The target was a DUF4148 domain-containing protein from Burkholderiales.

Target sequence: MSIRMTITRGVAAAFVGLGALAAVPAAQAETRWEAAHPRRDQVLDRTGHLHQRIARERREGEISPARAHALQLRVRRVRAREQALARRNGGYITPAQQAALNRQENRLSQRVGP

Starting nanobody sequence: DVQLVESGGGLVQPGGSLRLSCAASGFDFDFYNMGWFRQAPGKEREFIGTISWMGNSTWYAVSEKGRFTISRDNSKNTLYLQMNSLRPEDTAVYYCARYSEIGGGLTIDYWGQGTLVTVSS

A model of the two together, with the target as the first chain:
């Protein structure tokens, strides 16, 4: 799988990563794995988003370090559950399993807050 | 605090191979997409490729297809770049970088300090 990336000239003068310099024009193509595993990709991407929300809230002082740690453990448990289900299903998860994992992520998202 | 430290650079003959490492610390490495970039003297920083946080998806610049392989070991918090069939044009400082989810997943928010690769006979 090949990705062509065009670095925006307006940002290239900065050696600090602003969005345009690191932009990857891969939106036109999807990897074979992601195309073959859309349900897994959706669930796992949400774990990344939840992790970063929790990290941000901790940095901003919105939650304590102890609460952030507890929430991150829950995020890791979602990942572990997804991986265990996928191992049992030959590398895939069913729509019902995806829905169950999303309900778990929804509950966690509510505990993290806006 | 976030640190990305590249190593493995050096002098290599044309046609040779090198494996670069990027040691990550100060963050949960296995939650972040990572990339490799390089910068030759007098040129803009150039994208080489990206690897997903799980290691299951990679994206490469078209010019680097087939010669460079990105991998990661999340148990060691380490990102790798395997470079084969090196040419003098590959002479550059090589940087690892961390992608941020906040910028739509394609924004770099931390850079390593770089490791120099010199390809010369």
């Amino acid at each position: 799988m090949s990705i062509r990336m065009t670095i925006t000239r307006g940002v290239a003068a900065a050696f600090v990563g602003l969005g345009a310099l690191a932009a990857v024009p891969a939106a036109q193509a999807e990897t074979r794995w992601e195309a073959a595993h859309p349900r897994r990709d959706q669930v796992l991407d949400r774990t990344g988003h939840l992790h970063q929300r929790i990290a941000r809230e901790r940095r901003e002082g919105e939650i304590s370090p102890a609460r952030a740690h507890a929430l991150q453990l829950r995020v890791r448990r979602v990942r572990a559950r997804e991986q265990a289900l996928a191992r049992r299903n030959g590398g895939y998860i069913t729509p019902a399993q995806q829905a169950a994992l999303n309900r778990q992520e929804n509950r966690l998202s509510q505990r993290v807050g806006p | 605090d976030v640190q990305l430290v590249e190593s493995g650079g050096g002098l290599v003959q044309p046609g040779g191979s090198l494996r670069l490492s990027c040691a990550a610390s100060g963050f949960d490495f296995d939650f972040y997409n990572m990339g490799w970039f390089r910068q030759a003297p007098g040129k803009e920083r150039e994208f080489i490729g990206t690897i997903s946080w799980m290691g299951n998806s990679t994206w490469y610049a078209v010019s680097e297809k087939g010669r460079f392989t990105i991998s990661r070991d999340n148990s060691k918090n380490t990102l790798y770049l395997q470079m084969n069939s090196l040419r003098p044009e590959d002479t550059a400082v090589y940087y690892c970088a961390r992608y941020s989810e906040i910028g739509g997943g394609l924004t770099i928010d931390y850079w390593g300090q770089g490791t120099l690769v010199t390809v010369s006979s």

Nothing here was measured; every structure and outcome is a computed prediction.

The first candidate carried Thr58→Val in CDR2 (residues are numbered sequentially along each chain). In the starting design, which served as the reference, Thr58 had no lasting contact with the target. Neither the reference nor the candidate was predicted to be the better binder, so threonine stayed. The pose shifted, but valine found no steady partner either, which probably explains why trading a hydroxyl for a methyl mattered so little.

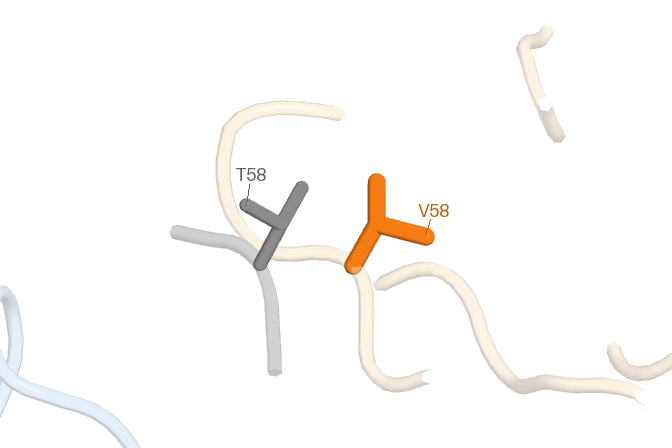
Thr58→Val, with the old side chain in gray and the new in orange; target residues, blue in close-ups, are too distant to appear here. Dashes in these pictures mark polar contacts in a single prediction; the text counts only contacts that most of the models share.

Phe31→Gln replaced a CDR1 ring that lay against the target's His51, Val75, Arg76 and Arg79. The mutation was expected to weaken binding severely and was dropped. The candidate could not be placed reliably on the target. A flexible, polar amide was presumably a poor substitute for a flat ring that could cover valine, histidine and the hydrocarbon stems of arginines.

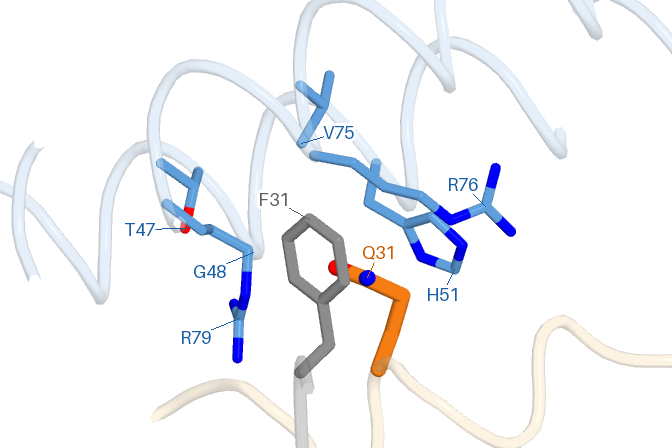
Phe31→Gln, with target residues including His51, Val75, Arg76 and Arg79.

Glu101→Tyr changed a CDR3 residue that rested on the target's Gln52. The predicted result was an improvement, and this candidate became the reference. In an adjusted pose, tyrosine spread over the target's Gly48, His49 and Gln52 and made a backbone hydrogen bond with Gln52, while the binder's Trp59 reached target Gln28. Glycine leaves an open patch on a helix, and a broad ring may have covered it better than a charged glutamate.

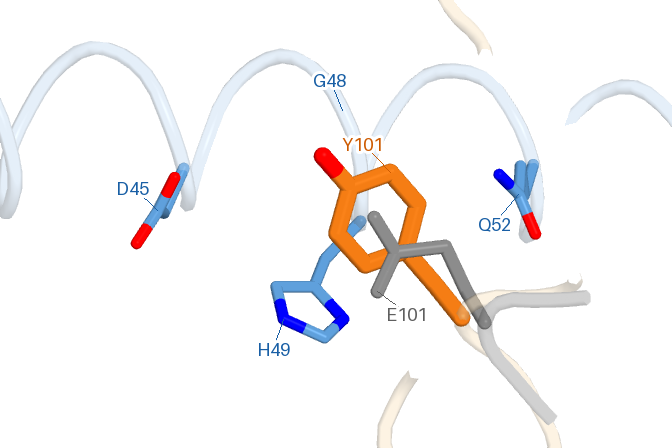
Glu101→Tyr beside the target's Asp45, Gly48, His49 and Gln52.

Asp30→Ile removed a CDR1 charge. Aspartate had formed a salt bridge with the target's Arg76 and a backbone hydrogen bond with its Arg79. Predicted affinity declined, and the reference stood. Isoleucine kept the backbone bond and leaned on Arg76, but the binder's Asp28 lost its hydrogen bond to target His51. Nonpolar contact apparently did not repay the lost charge pairing.

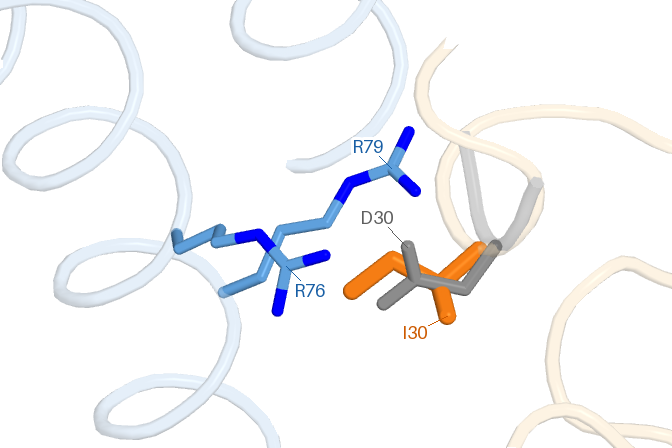
Asp30→Ile with the target's Arg76 and Arg79.

Ser57→Arg lengthened a CDR2 residue that touched the target's Thr31 and hydrogen-bonded to it. Of the two designs, the reference was the better predicted binder and was retained. Arginine lay along the target's Glu30 and Trp33 and formed a salt bridge with its Glu34. However, the binder's Met54 and Asn56 came away from Trp33, and its Phe31 from target Thr47. The new salt bridge seems to have been worth less than the contacts displaced.

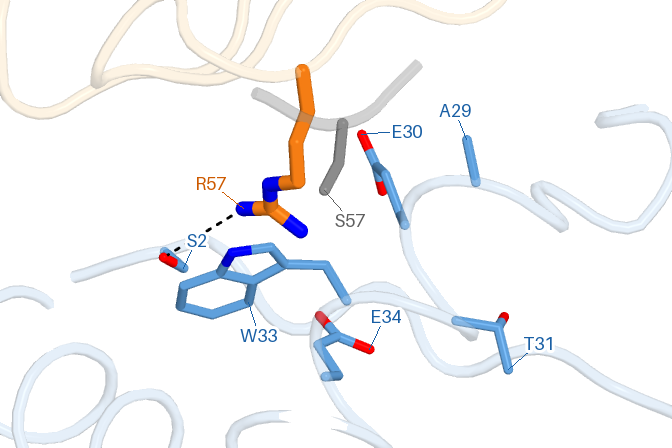
Ser57→Arg near the target's Glu30, Thr31, Trp33 and Glu34.

Ser57→His put a ring in place of the same serine, the partner of target Thr31. This was expected to weaken binding, so serine remained. Histidine only grazed the target's Ala29, and the binder's Asn56 and Trp59 lost touch with target Trp33 and Gln28, respectively. Together with the arginine result, this suggested that the position suited a small hydrogen-bonding residue that left its neighbors undisturbed.

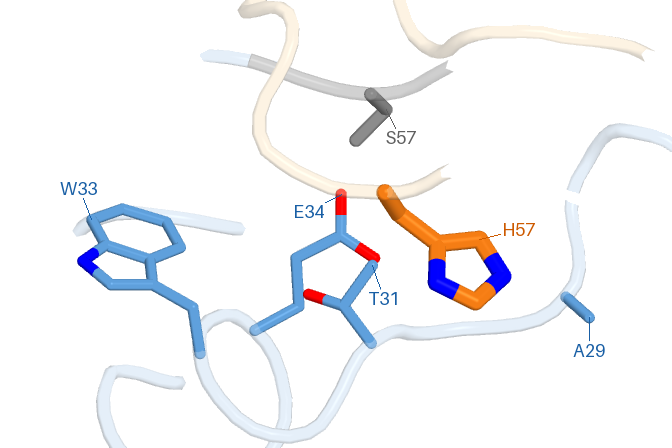
Ser57→His with the target's Ala29, Thr31, Trp33 and Glu34.

Leu106→Arg introduced a charge in CDR3, where leucine had touched the target's Ala26 and Ala27. The prediction amounted to a neutral change, and it was not carried forward. Arginine still met Ala27. The binder's Ser100 gained a hydrogen bond to target Gln52, while its Phe31 lost contact with target Thr47, so small gains and losses may have canceled.

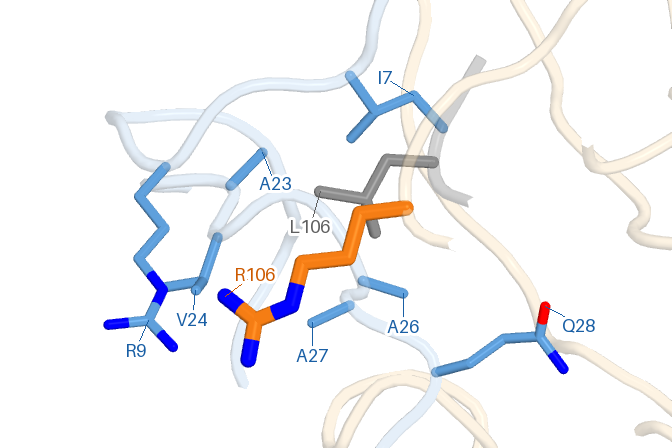
Leu106→Arg among target residues including Val24, Ala26, Ala27 and Gln28.

Tyr99→Trp enlarged a CDR3 ring that sat against the target's Ala26. Computed affinity held steady, leaving the reference unchanged. The pose moved, and tryptophan met the target's Met5 instead. One modest nonpolar contact was probably about as useful as the other.

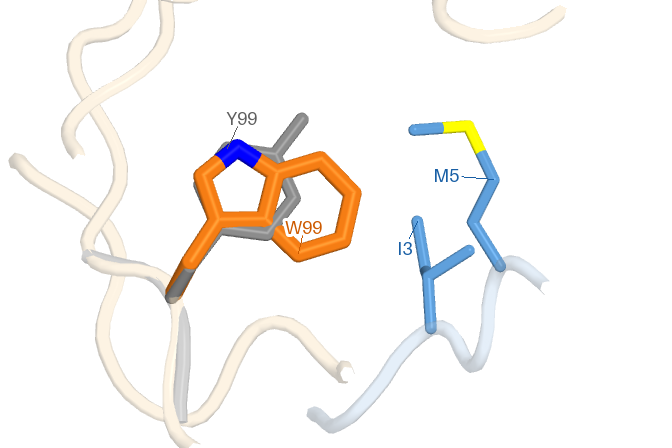
Tyr99→Trp with the target's Ile3 and Met5, the old binder superimposed on the new pose.

Trp59→Tyr reduced the size of a CDR2 aromatic that contacted the target's Pro25 and Gln28. Between reference and candidate, the prediction favored neither, and tryptophan was kept. Tyrosine held on to Pro25 but not Gln28. Aromatic rings pack well against proline, and either ring appeared sufficient here.

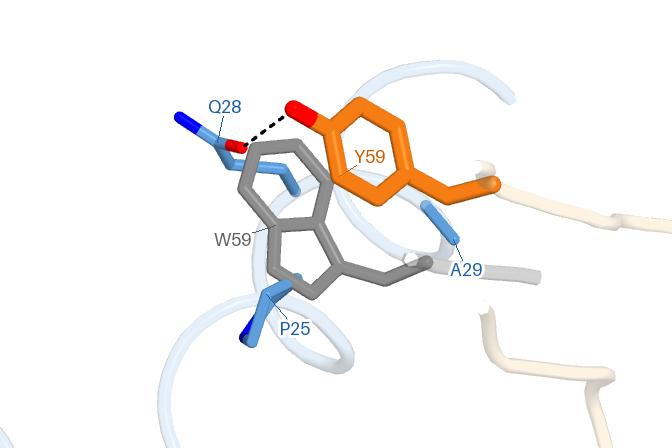
Trp59→Tyr beside the target's Pro25, Gln28 and Ala29.

Asp28→Lys reversed a charge in CDR1. Aspartate had nestled against the target's His51, hydrogen-bonded to it, and formed a salt bridge with target Arg76. The mutation was expected to weaken binding greatly and was set aside. No dependable pose emerged, so there were no new contacts to interpret. Lysine likely removed favorable polar interactions while bringing a positive charge up to an already positive patch.

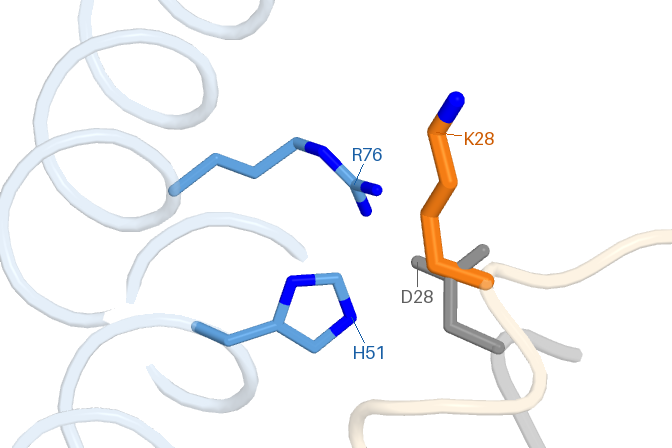
Asp28→Lys with the target's His51 and Arg76.

Trp53→Ser cut back a large CDR2 side chain that lay on the target's Leu44 and Arg79. The computed result was a setback, and the reference stayed. Serine made only glancing contact with Arg79. The binder's Asp30 gained a salt bridge to that arginine, and its Met54 moved from the target's Trp33 to the target's Arg79 and Gln83. These adjustments apparently could not make up for the nonpolar surface lost beside Leu44.

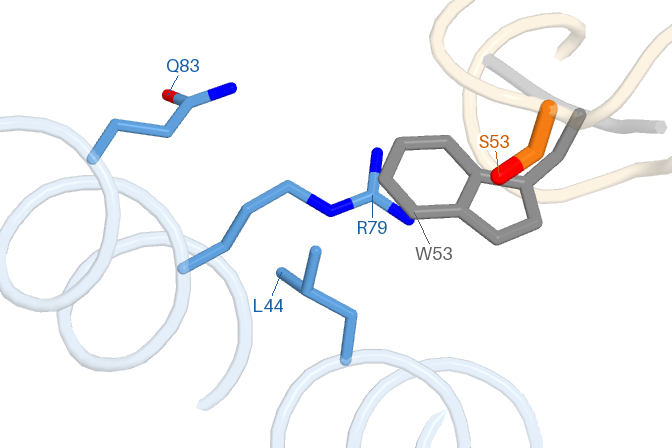
Trp53→Ser near the target's Leu44, Arg79 and Gln83.

Phe31→Gln was then tried in the binder carrying Tyr101, where the phenylalanine touched the target's Thr47 as well as its His51, Val75, Arg76 and Arg79. Predicted affinity fell sharply, and phenylalanine was retained. Once more, the candidate had no trustworthy placement. The added CDR3 contacts did not seem to make this CDR1 ring any less necessary.

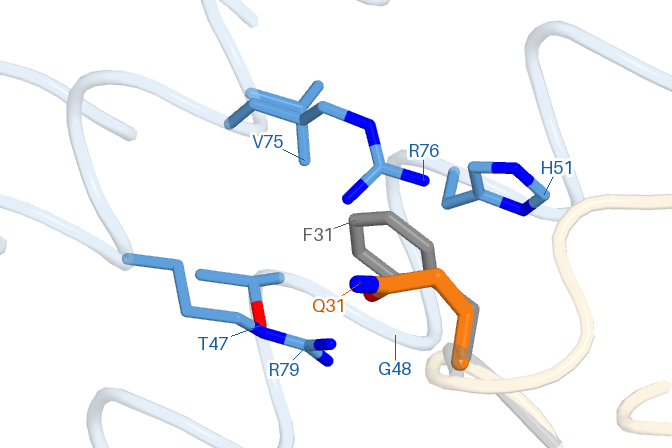
Phe31→Gln superimposed on the earlier design's pose, with target residues including Thr47, His51, Val75, Arg76 and Arg79.

Tyr101→Ser removed the ring that covered the target's Gly48, His49 and Gln52, at a position that also shared a backbone hydrogen bond with Gln52. Of the two designs, the reference was by far the better predicted binder and kept its place. The candidate adopted a different pose, with serine merely brushing the target's Gly48, His51 and Gln52. The ring may therefore have helped to set the nanobody's orientation.

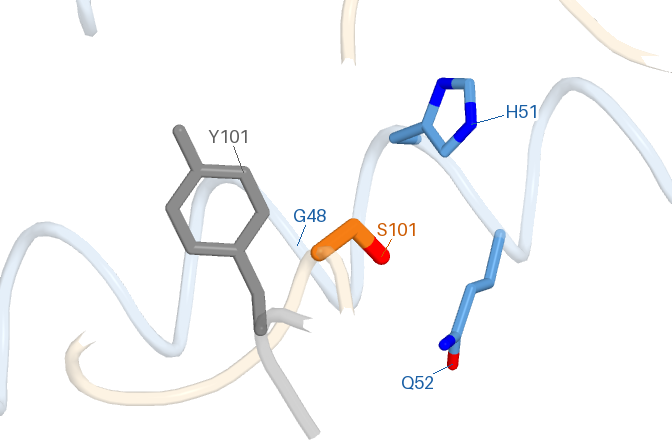
Tyr101→Ser with the target's Gly48, His51 and Gln52, the old binder superimposed on the new pose.

Tyr101→Asn substituted a medium-sized amide for the same ring over target Gly48, His49 and Gln52. It was expected to weaken binding and was not adopted. Asparagine preserved the backbone hydrogen bond with Gln52 but not the packing. The binder's Phe31 also parted from target Thr47, and its Tyr32 from target Gln52. Glutamate, serine and asparagine had all ranked below tyrosine, pointing to its broad aromatic face as the likely advantage.

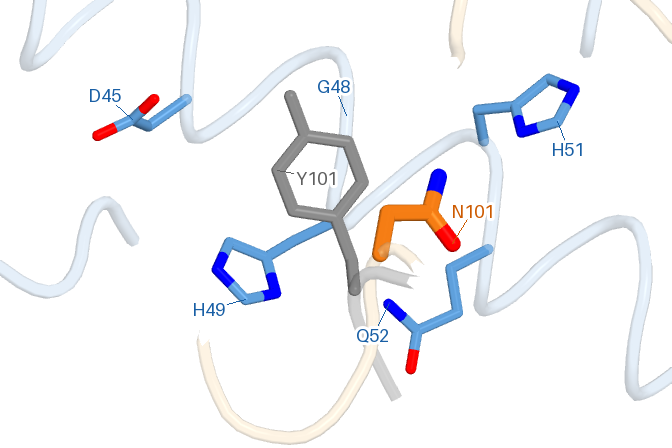
Tyr101→Asn beside the target's Asp45, Gly48, His49, His51 and Gln52.

Ser52→Lys placed a long, positive side chain in CDR2, where serine had made no consistent contact with the target. The prediction showed an improvement, and the candidate, still carrying Tyr101, became the reference. Lysine ran alongside the target's Glu34 and formed salt bridges with its Glu34, Asp41 and Asp45. As the pose adjusted, the binder's Asp30 gained a salt bridge to target Arg79, and its Phe31 a backbone hydrogen bond to target Gln52. Lysine probably supplied both the reach and the charge to engage this acidic cluster.

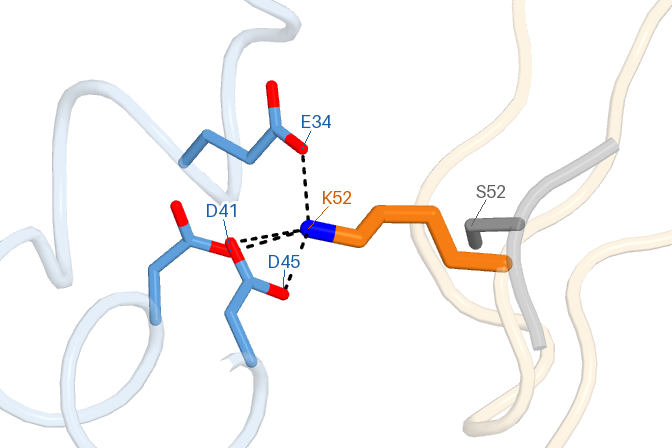
Ser52→Lys with the target's Glu34, Asp41 and Asp45.

Trp53→Leu altered the neighboring binder residue, whose ring now rested on the target's Leu44 and Asp45. Predicted affinity improved, making this candidate the reference. Leucine only skimmed the target's Leu44, Asp45, Thr47, Gly48 and Arg79, while the binder's Met54 exchanged target Trp33 for Arg79. These light contacts did not explain the gain. Leucine may have retained nonpolar bulk that serine lacked while leaving more room for the binder's Lys52, although serine was never tried alongside that lysine.

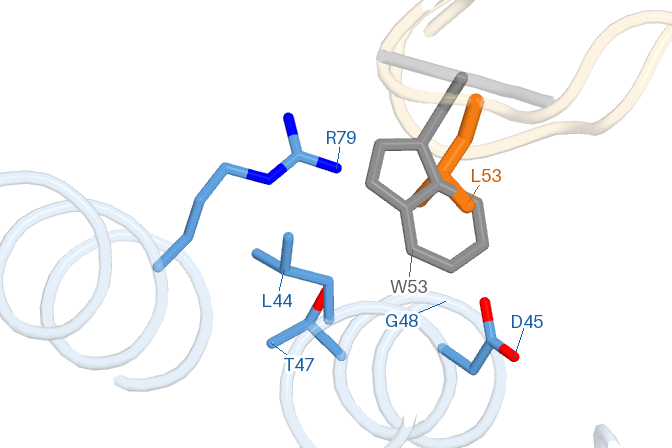
Trp53→Leu among the target's Leu44, Asp45, Thr47, Gly48 and Arg79.

The best design overall carried Ser52→Lys + Trp53→Leu + Glu101→Tyr. It was predicted to bind far better than the starting nanobody, and its interface was modelled with confidence.

Final nanobody sequence: DVQLVESGGGLVQPGGSLRLSCAASGFDFDFYNMGWFRQAPGKEREFIGTIKLMGNSTWYAVSEKGRFTISRDNSKNTLYLQMNSLRPEDTAVYYCARYSYIGGGLTIDYWGQGTLVTVSS

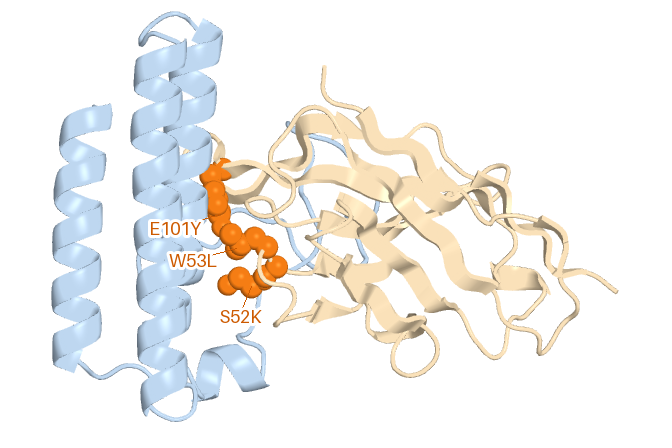
The whole final complex, with the target in pale blue, the binder in pale orange, and the binder's Lys52, Leu53 and Tyr101 side chains as orange spheres.

For this target, the predictions favored a binder that laid aromatic rings on the helices and matched the charged patches around them. The binder's Phe31 covered the surface around target His51, Val75, Arg76 and Arg79, and its Tyr101 covered target Gly48, His49 and Gln52. Aspartates at binder positions 28 and 30 suited the region of target His51, Arg76 and Arg79, whereas lysine at binder position 52 suited target Glu34, Asp41 and Asp45. Beside that lysine, a medium-sized nonpolar residue was preferred at binder position 53, and at position 57 a small serine able to hydrogen-bond to target Thr31.

Within the binder, the predictions disfavored nonaromatic polar residues at 31 or 101, a positive charge at 28, a nonpolar replacement for the acid at 30, bulky side chains at 57, and shrinking 53 to serine. The mutations tried at 58, 59, 99 and 106, which faced mainly the target's N-terminal stretch or made no steady contact, left predicted binding about the same.